# A nanobody against a DUF3768 domain-containing protein

Target, a DUF3768 domain-containing protein: MSQSSPNAMSQAERIARVAELNDALRRSIHSPGRNQIVMTAGVAALIGDVALFRGFRRRAEIIRIVRDYDSFTPDNDPVGEHDFGRFEFEDAILYWKIDYYDLELAYGSADAAKPEVTTRVLTILLADEY

Starting nanobody, numbered sequentially along the chain: EVQLVESGGGLVQTGDSLRLSCAASGSISRHGSMAWFRQAPGKQRELVARVRSHGSTTYADFAKVRFTISRDTAKQTVYLQMSSLRPEDTAVYYCAVFPGFNTYWGQGTQVTVSS

Structure prediction before any mutation:
Amino acid sequence: MSQSSPNAMSQAERIARVAELNDALRRSIHSPGRNQIVMTAGVAALIGDVALFRGFRRRAEIIRIVRDYDSFTPDNDPVGEHDFGRFEFEDAILYWKIDYYDLELAYGSADAAKPEVTTRVLTILLADEY
Amino acid sequence: EVQLVESGGGLVQTGDSLRLSCAASGSISRHGSMAWFRQAPGKQRELVARVRSHGSTTYADFAKVRFTISRDTAKQTVYLQMSSLRPEDTAVYYCAVFPGFNTYWGQGTQVTVSS
């Protein structure tokens, strides 16, 4: 087997690829494919009944904030994976986070830079649930 | 208030092994990462390894083969097993807990590898 140095990713390139995949899931939050978007019970309670206009609007606004999130800094994202964010909604502090599982959702992914072996789970949660 | 206390550093020779430990006092989120960073004189602090709550890891290229990160969630402790140490590994090694409202850093432990 040849050594394919030009084809091997450095760890900086792997981190950038992980961030790209995380950004892609977050920006296409309505179409996650094999990945998952989860809201906790606390966030669901904050949103309320989505059959009502107020609940529908609250869910839509939370989704928009997460989709458009771009406030990564070295302090809050010291590795650079773009896997976590904090935001406010109606006087509550919320987080979103992305976790990398294997395709079976049993263990952590063997390689978060490879979507073919990874299920990403984006969770929106209250800060006090974290 | 979270405080992180590193231990296990010291003066060793090229080729030796060391195991660093870092214990958190105070409650940390079970959802966050624990990590090791290092800083050599005149250089920027750099990631060595990160272990996430669900077990996935990230290693710097220099660490991939020679270092292993692990954590004990019940003890709120992260470990870094370093083997085949080289003079270029000489640095202050810092424990960190993130992400969350704040990133928490330890005071650092010196690792010095002589030729």
């Amino acid at each position: 087997m040849s050594q394919s140095s030009p084809n091997a990713m450095s760890q900086a390139e792997r981190i950038a690829r992980v961030a790209e995949l995380n950004d892609a899931l977050r920006r296409s939050i309505h179409s996650p494919g094999r990945n998952q978007i989860v809201m906790t019970a606390g966030v669901a309670a904050l949103i309320g009944d989505v059959a009502l206009f107020r609940g529908f609007r609250r869910r839509a606004e939370i989704i928009r904030i997460v989709r458009d999130y771009d406030s990564f800094t070295p302090d809050n994202d010291p590795v650079g994976e773009h896997d976590f964010g904090r935001f406010e909604f109606e006087d509550a502090i919320l987080y979103w986070k992305i976790d990398y599982y294997d395709l079976e959702l049993a263990y952590g992914s063997a390689d978060a830079a490879k979507p073919e072996v990874t299920t990403r789970v984006l969770t929106i949660l209250l800060a006090d649930e974290y | 208030e979270v405080q992180l206390v590193e231990s296990g550093g010291g003066l060793v020779q090229t080729g030796d092994s060391l195991r660093l430990s870092c214990a958190a006092s105070g409650s940390i989120s079970r959802h966050g990462s624990m990590a090791w960073f290092r800083q050599a004189p005149g250089k920027q602090r750099e990631l060595v390894a990160r272990v996430r709550s669900h077990g996935s890891t990230t290693y710097a290229d220099f660490a991939k083969v020679r270092f292993t990160i692990s954590r004990d969630t019940a003890k709120q402790t992260v470990y870094l097993q370093m083997s085949s140490l080289r003079p270029e590994d000489t640095a202050v090694y810092y424990c960190a807990v993130f992400p969350g409202f704040n990133t928490y850093w330890g005071q650092g432990t010196q690792v010095t590898v002589s030729s």

All structures and effects described here came from computation and interface scoring, not from experiment.

## The CDR loops and the target's strands

The first variant was p.Ser29Phe/p.Gly32Ile/p.Thr58Ser/p.Phe101Glu. In the parent, initially the starting nanobody, Ser29 hydrogen-bonded to the backbone of target Tyr130, which Gly32 grazed. Thr58 contacted target Ile15 and Glu81, and Phe101 met target Arg86 and Tyr95. The changes were predicted to destabilize the complex greatly. Glu101 formed a salt bridge with Arg86, but Phe29 held no stable contact and Ser58 only brushed Glu81. One new charge pair apparently could not repay the lost packing and hydrogen bonds.

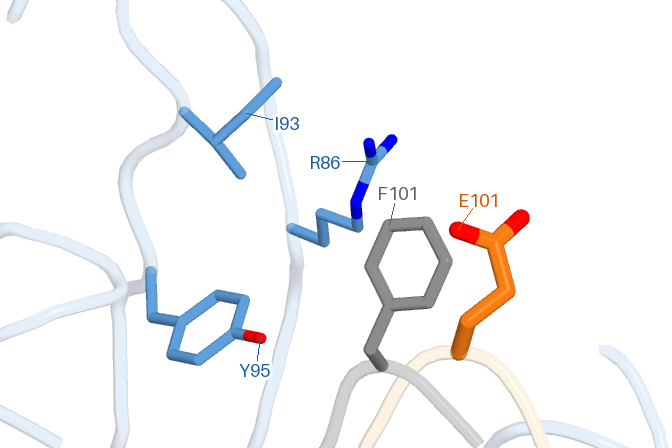
The p.Phe101Glu change beside target Arg86, Ile93 and Tyr95, with the old side chain gray, the new one orange and the target's residues blue. These views use one predicted model apiece and draw its polar contacts as dashes; the text follows the consensus of the predictions, so the two can differ.

Next came p.Arg52Lys/p.Tyr59Ser/p.Pro99Leu. In CDR2, Arg52 formed salt bridges with target Glu81, Asp83 and Asp99, and the Tyr59 backbone bonded to target Gln11. In CDR3, Pro99 contacted target Phe84 and Tyr130. Predicted affinity was far lower. No reliable pose emerged, so the loss could not be traced to any one change.

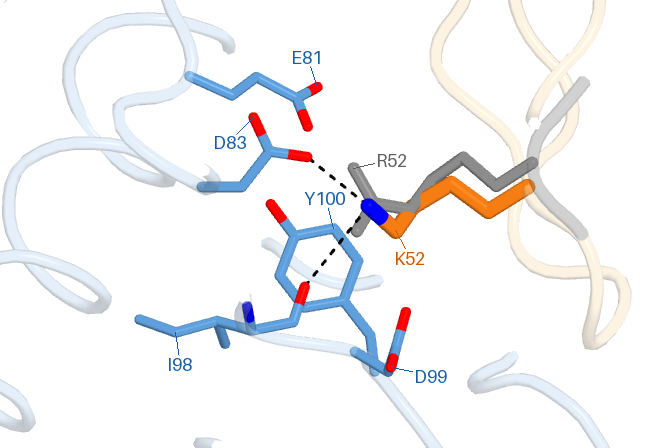
The p.Arg52Lys change with target Glu81, Asp83, Asp99 and Tyr100.

The variant p.His31Thr/p.Tyr59Leu/p.Phe98Tyr/p.Gly100Asn altered all three CDRs. Besides the Tyr59 bond to target Gln11, it involved His31, which lay against target Tyr130; Phe98, which rested on target Pro78 and Val79; and Gly100, which skirted target Phe84, Tyr95 and Tyr130. It was far inferior by the score, and its placement was uncertain. A side chain at position 100 may have crowded those three aromatic rings.

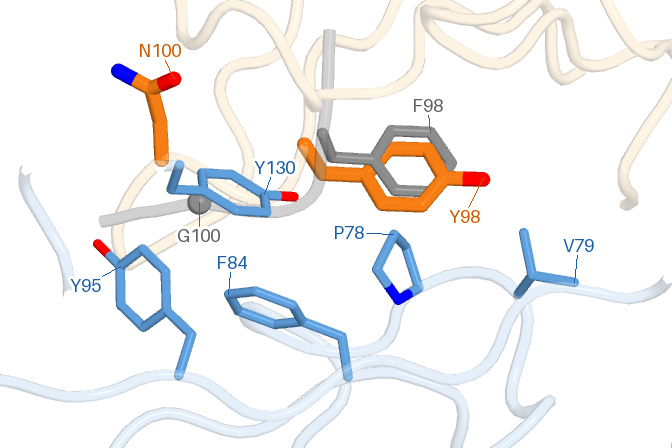
The p.Phe98Tyr/p.Gly100Asn changes near target Pro78, Val79, Phe84, Tyr95 and Tyr130.

In p.Ser53Ala/p.Phe98Trp/p.Gly100Leu, the same two CDR3 residues were enlarged, while Ser53, which had no lasting target contact, lost its hydroxyl. This was predicted to diminish binding severely. Again the model found no convincing pose, consistent with limited room between CDR3 and the target's Pro78 loop and aromatic patch.

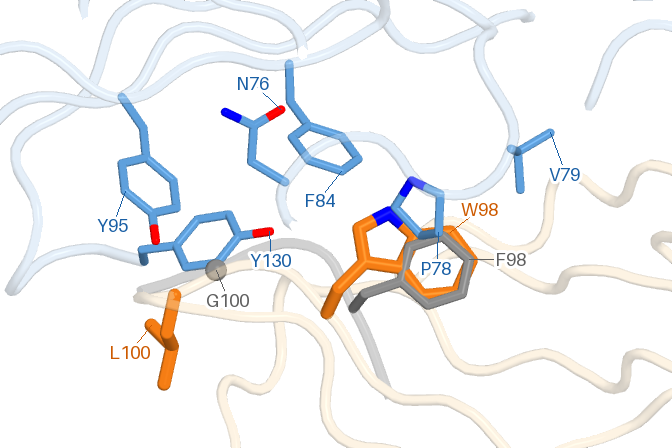
The p.Phe98Trp/p.Gly100Leu changes near target Pro78, Val79, Phe84 and Tyr130.

The variant p.Arg52Lys/p.Ser53Tyr/p.Phe101Ile/p.Thr103Lys revisited Arg52 at the target's acidic cluster, its uninvolved neighbor Ser53, and Phe101 at target Arg86 and Tyr95. It also replaced Thr103, which bonded to the backbone of target Asp75. Predicted affinity fell far below the parent's. Lys52 kept the bridges to Asp83 and Asp99 but not Glu81, Tyr53 bonded to target Tyr101, and Lys103 retained the Asp75 bond. Ile101 lost steady contact altogether, which may have loosened that edge of the interface.

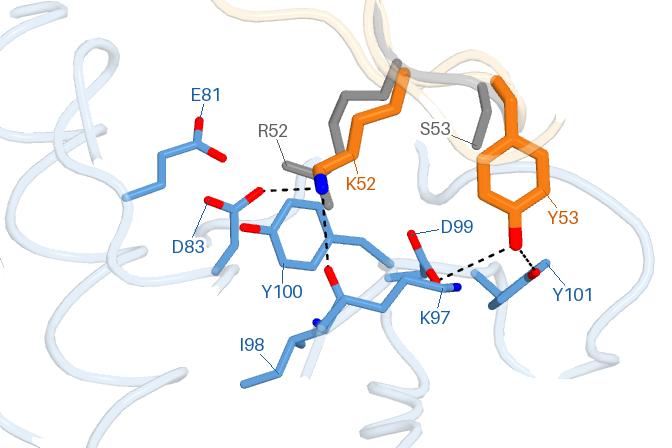
The p.Arg52Lys/p.Ser53Tyr changes with target Glu81, Asp83, Asp99, Tyr100 and Tyr101.

## Around the target's C-terminal tyrosine

Both Ser29 and Pro99 of the parent hydrogen-bonded to target Tyr130, the latter through its backbone. They were replaced in p.Ser29Tyr/p.Ser53Gly/p.Thr58Val/p.Pro99Leu, along with the noncontacting Ser53 and with Thr58, a partner of target Ile15 and Glu81. The set was predicted to destabilize the complex strongly. Without a trustworthy pose the cause remained open, although both variants with an aromatic ring at position 29 had now fared poorly.

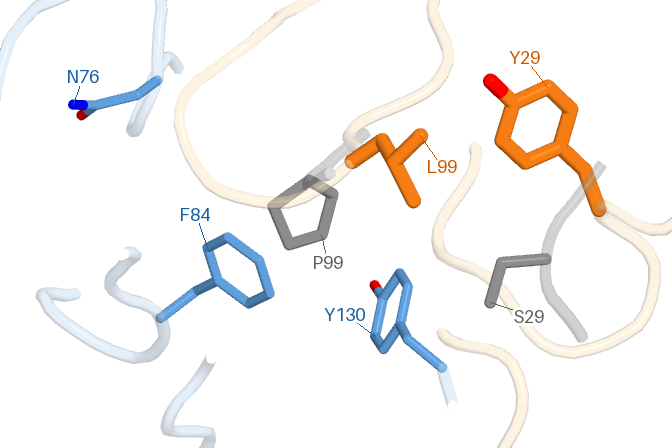
The p.Pro99Leu/p.Ser29Tyr changes, laid onto the parent's pose, near target Asn76, Phe84 and Tyr130.

The variant p.His31Leu/p.Pro99Asp/p.Phe101Ala replaced three rings, which lay against target Tyr130, Phe84 and Arg86, respectively. By the score it was greatly inferior, and it could not be placed with confidence. Removing so much packing at once may have left this side of the nanobody unsupported.

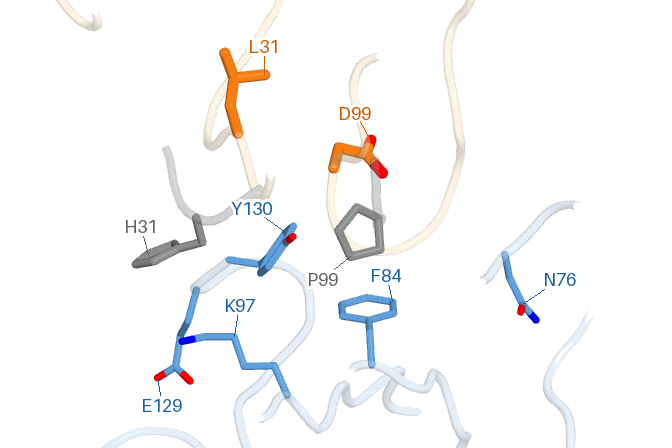
The p.His31Leu/p.Pro99Asp changes, laid onto the parent's pose, near target Phe84, Lys97 and Tyr130.

## CDR2 and the flank of CDR3

In p.Gly32Ser/p.His54Asn, the glycine had scarcely reached target Tyr130, whereas the histidine lay against target Asp99 and Tyr101 and hydrogen-bonded to the latter. The pair was predicted to boost binding and became the parent. Ser32 remained peripheral, while Asn54 bonded to the backbone of target Tyr100. A compact amide is well suited to an exposed strand backbone, although a contribution from Ser32 could not be excluded.

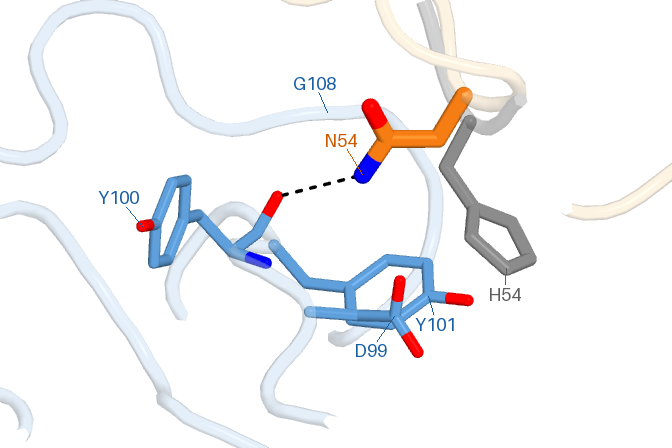
The p.His54Asn change with target Asp99, Tyr100, Tyr101 and Gly108.

This parent received p.Arg52His/p.Pro99Gln/p.Gly100Phe. Its Arg52 bridged to target Glu81 and Asp83 and lay on Tyr100, while Pro99 and Gly100 faced target Phe84 and Tyr130. Predicted affinity was much lower, and no dependable pose was obtained. Bulk at position 100 was again a plausible cause, though it had not been tested alone.

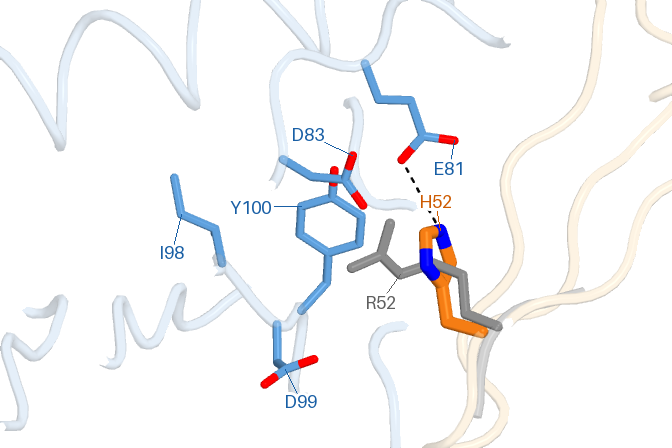
The p.Arg52His change with target Glu81, Asp83, Asp99 and Tyr100.

The variant p.Ser32Asn/p.Arg52His/p.Phe101Pro replaced the same arginine, together with Ser32 at the fringe of target Tyr130 and Phe101, whose backbone bonded to target Arg86 and Tyr95. It was predicted to stabilize the complex and was carried forward. Asn32 stayed marginal, and His52 kept the Tyr100 packing without the salt bridges. Pro101 gave up the backbone bonds but nestled against Phe84, Arg86 and Tyr95, while the nanobody's His31 backbone and Ser53 gained bonds to target Lys97. Proline may have both stiffened CDR3 and fitted the aromatic patch. The Arg52 bridges were evidently dispensable here, perhaps because the nanobody's Arg50 also paired with Glu81 and Asp83.

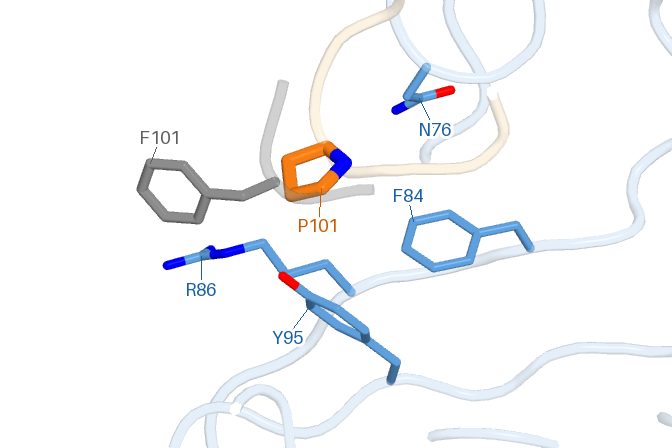
The p.Phe101Pro change with target Asn76, Phe84, Arg86 and Tyr95.

## CDR1 beside Lys97 and Tyr130

In the new parent, His31 lay against target Lys97 and Tyr130, and Asn32 only brushed Tyr130. The variant p.His31Leu/p.Asn32Ser was inferior by the score. Leu31 kept the Tyr130 contact and the backbone bond to Lys97 but no longer packed against the lysine. The nanobody's Ser29 and Ser53 also lost their bonds to Tyr130 and Lys97. Since position 32 remained marginal, the flat, polar histidine ring was the likelier loss.

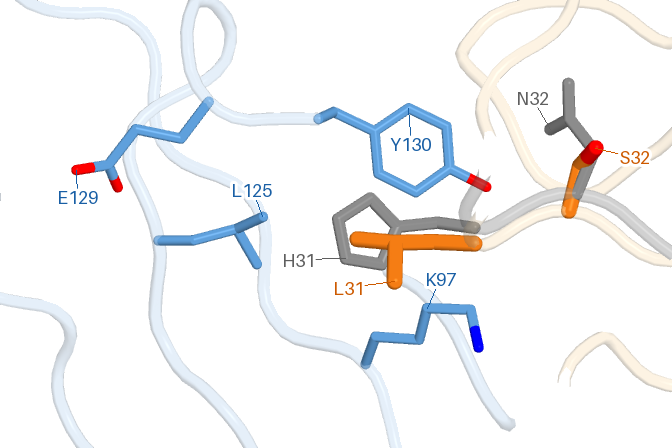
The p.His31Leu/p.Asn32Ser changes near target Lys97, Leu125, Glu129 and Tyr130.

The variant p.His31Leu/p.Asn32Ser/p.Phe98Gln repeated those changes and also removed the ring resting on target Pro78 and Val79. It was predicted to diminish binding sharply relative to the parent. Gln98 bonded to the backbone of target Asn76 and touched Phe84, but Leu31 lost Lys97 entirely and Pro101 left Phe84. As the sole difference from the preceding variant, the glutamine appeared costly in this setting, possibly through lost hydrophobic packing.

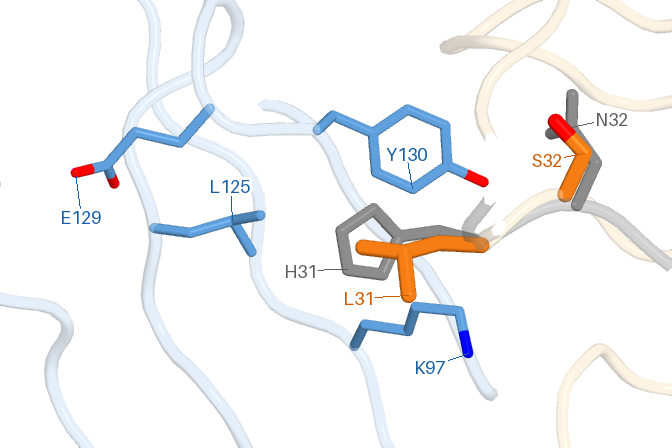
The p.His31Leu/p.Asn32Ser changes of this variant, with target Lys97, Glu129 and Tyr130.

## The acidic patch, the Pro78 loop and the helix

In p.His52Asp/p.Asn54Asp/p.Phe98Leu/p.Gly100Leu, the two CDR2 residues had engaged target Tyr100 and Tyr101. Phe98 had covered target Pro78 and Val79, and Gly100 had grazed target Asn76, Phe84 and Tyr130. Predicted affinity dropped steeply. Neither aspartate held a contact, both leucines made only glancing ones, and the nanobody's Arg50 lost its bridge to Asp83. Repulsion from the target's Glu81, Asp83 and Asp99 was a likely contributor.

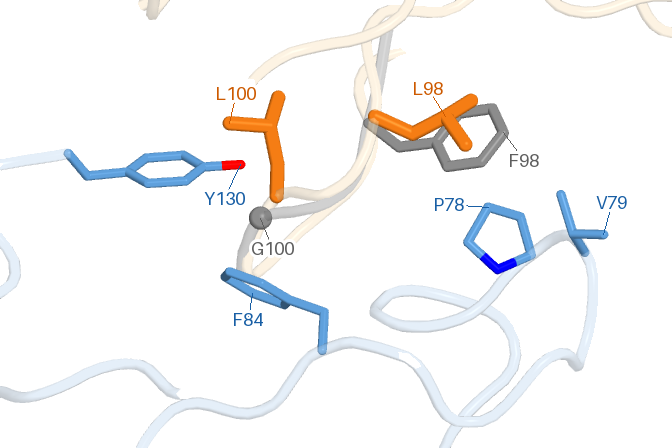
The p.Gly100Leu/p.Phe98Leu changes near target Pro78, Val79, Phe84 and Tyr130.

The variant p.Thr58Leu/p.Phe98Gln replaced a threonine that by now had no steady target contact, along with the phenylalanine on target Pro78 and Val79. It was predicted to destabilize the complex considerably. Leu58 reached target Ile15 and Glu81, and Gln98 bonded to the Asn76 backbone while still touching Pro78. However, the nanobody's Pro99 lost Phe84, and both His31 and Ser53 lost their bonds to Lys97, suggesting that the loops had shifted.

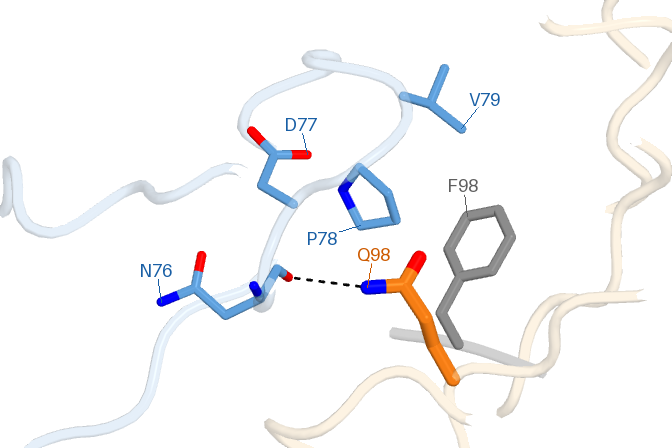
The p.Phe98Gln change with target Asn76, Asp77, Pro78 and Val79.

In p.His31Leu/p.Thr58Leu/p.Phe98Gln, those two changes were joined by removal of the histidine adjoining target Lys97 and Tyr130. This too scored as far inferior to the parent. Leu58 packed against target Arg14, Ile15 and Glu81, but Leu31 hardly reached Tyr130, and Gln98 kept only its Asn76 bond. Added contact with the helix seemed unable to offset the weaker contacts of CDR1 and CDR3.

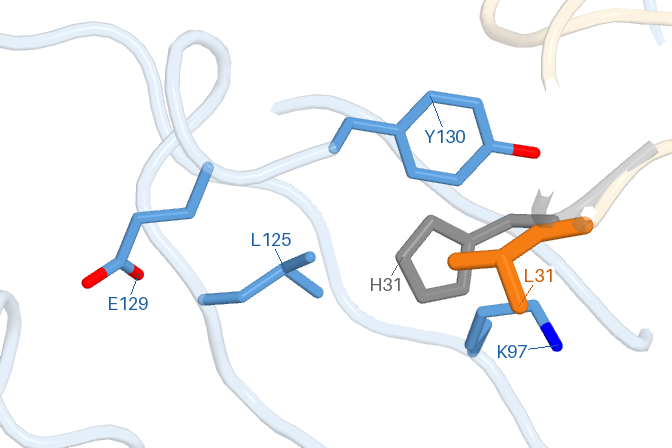
The p.His31Leu change near target Lys97, Leu125, Glu129 and Tyr130.

The variant p.Asn32Ser/p.Thr58Leu/p.Phe98Gln/p.Pro99Asp combined the same changes at 58 and 98 with replacement of Asn32, at the edge of target Tyr130, and Pro99, which contacted target Phe84 and Tyr130. Its predicted affinity was higher than the parent's, and it was retained. Leu58 lay against target Arg14, Ile15 and Glu81, Gln98 engaged Asn76 and Pro78, and the His31 backbone bonded to Tyr130 in place of Lys97. Only Ser32 and Asp99 distinguished it from p.Thr58Leu/p.Phe98Gln, yet both merely grazed Tyr130, so the contacts did not explain the reversal. Releasing the proline's constraint may have let CDR3 accommodate Gln98.

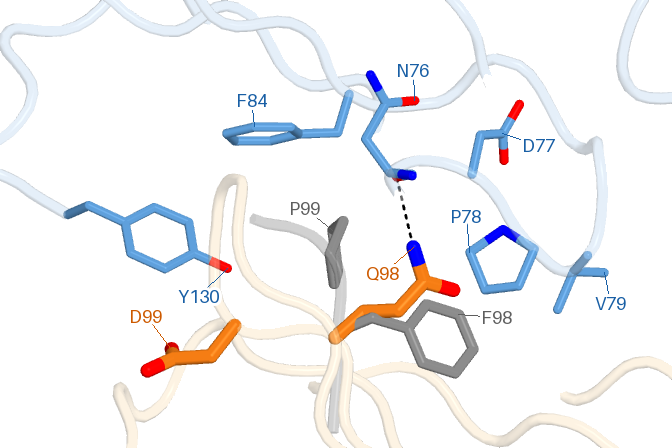
The p.Phe98Gln/p.Pro99Asp changes with target Asn76, Pro78, Val79, Phe84 and Tyr130.

## What the target asks of a binder

This last variant was the best overall, far superior to the starting nanobody by the score and with a confidently modelled interface. Relative to the start, it carried p.Gly32Ser/p.Arg52His/p.His54Asn/p.Thr58Leu/p.Phe98Gln/p.Pro99Asp/p.Phe101Pro.

Final sequence: EVQLVESGGGLVQTGDSLRLSCAASGSISRHSSMAWFRQAPGKQRELVARVHSNGSTLYADFAKVRFTISRDTAKQTVYLQMSSLRPEDTAVYYCAVQDGPNTYWGQGTQVTVSS

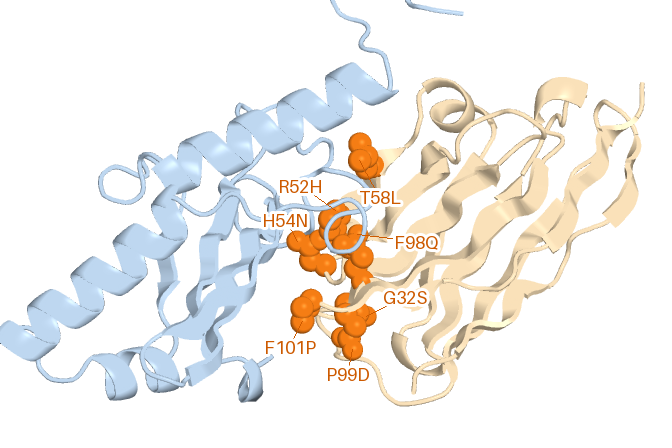
The whole final complex, with the target pale blue, the nanobody pale orange and the side chains that differ from the start as orange spheres.

The predictions favored a small hydrogen-bonding serine at nanobody position 29 and histidine at 31, both against target Tyr130. In CDR2 they favored a positive Arg50 facing target Glu81 and Asp83, with His52 and Asn54 offering packing and hydrogen bonds around Tyr100. Hydrophobic framework residues Phe37, Leu47 and Trp105, never varied, covered the target's Pro78 and Val79. In CDR3, Gly100 followed by a compact Pro101 suited the patch formed by target Phe84, Arg86 and Tyr95. Leu58 against the target's helix and Gln98 at the Asn76 backbone were favored only in company with Ser32 and Asp99; otherwise Phe98 was preferred.

The predictions disfavored variants with aromatic residues at 29, replacements of His31, acidic residues at 52 and 54, or any of the side chains tried at 100. Because every variant combined several changes, these preferences apply most securely to the combinations tested.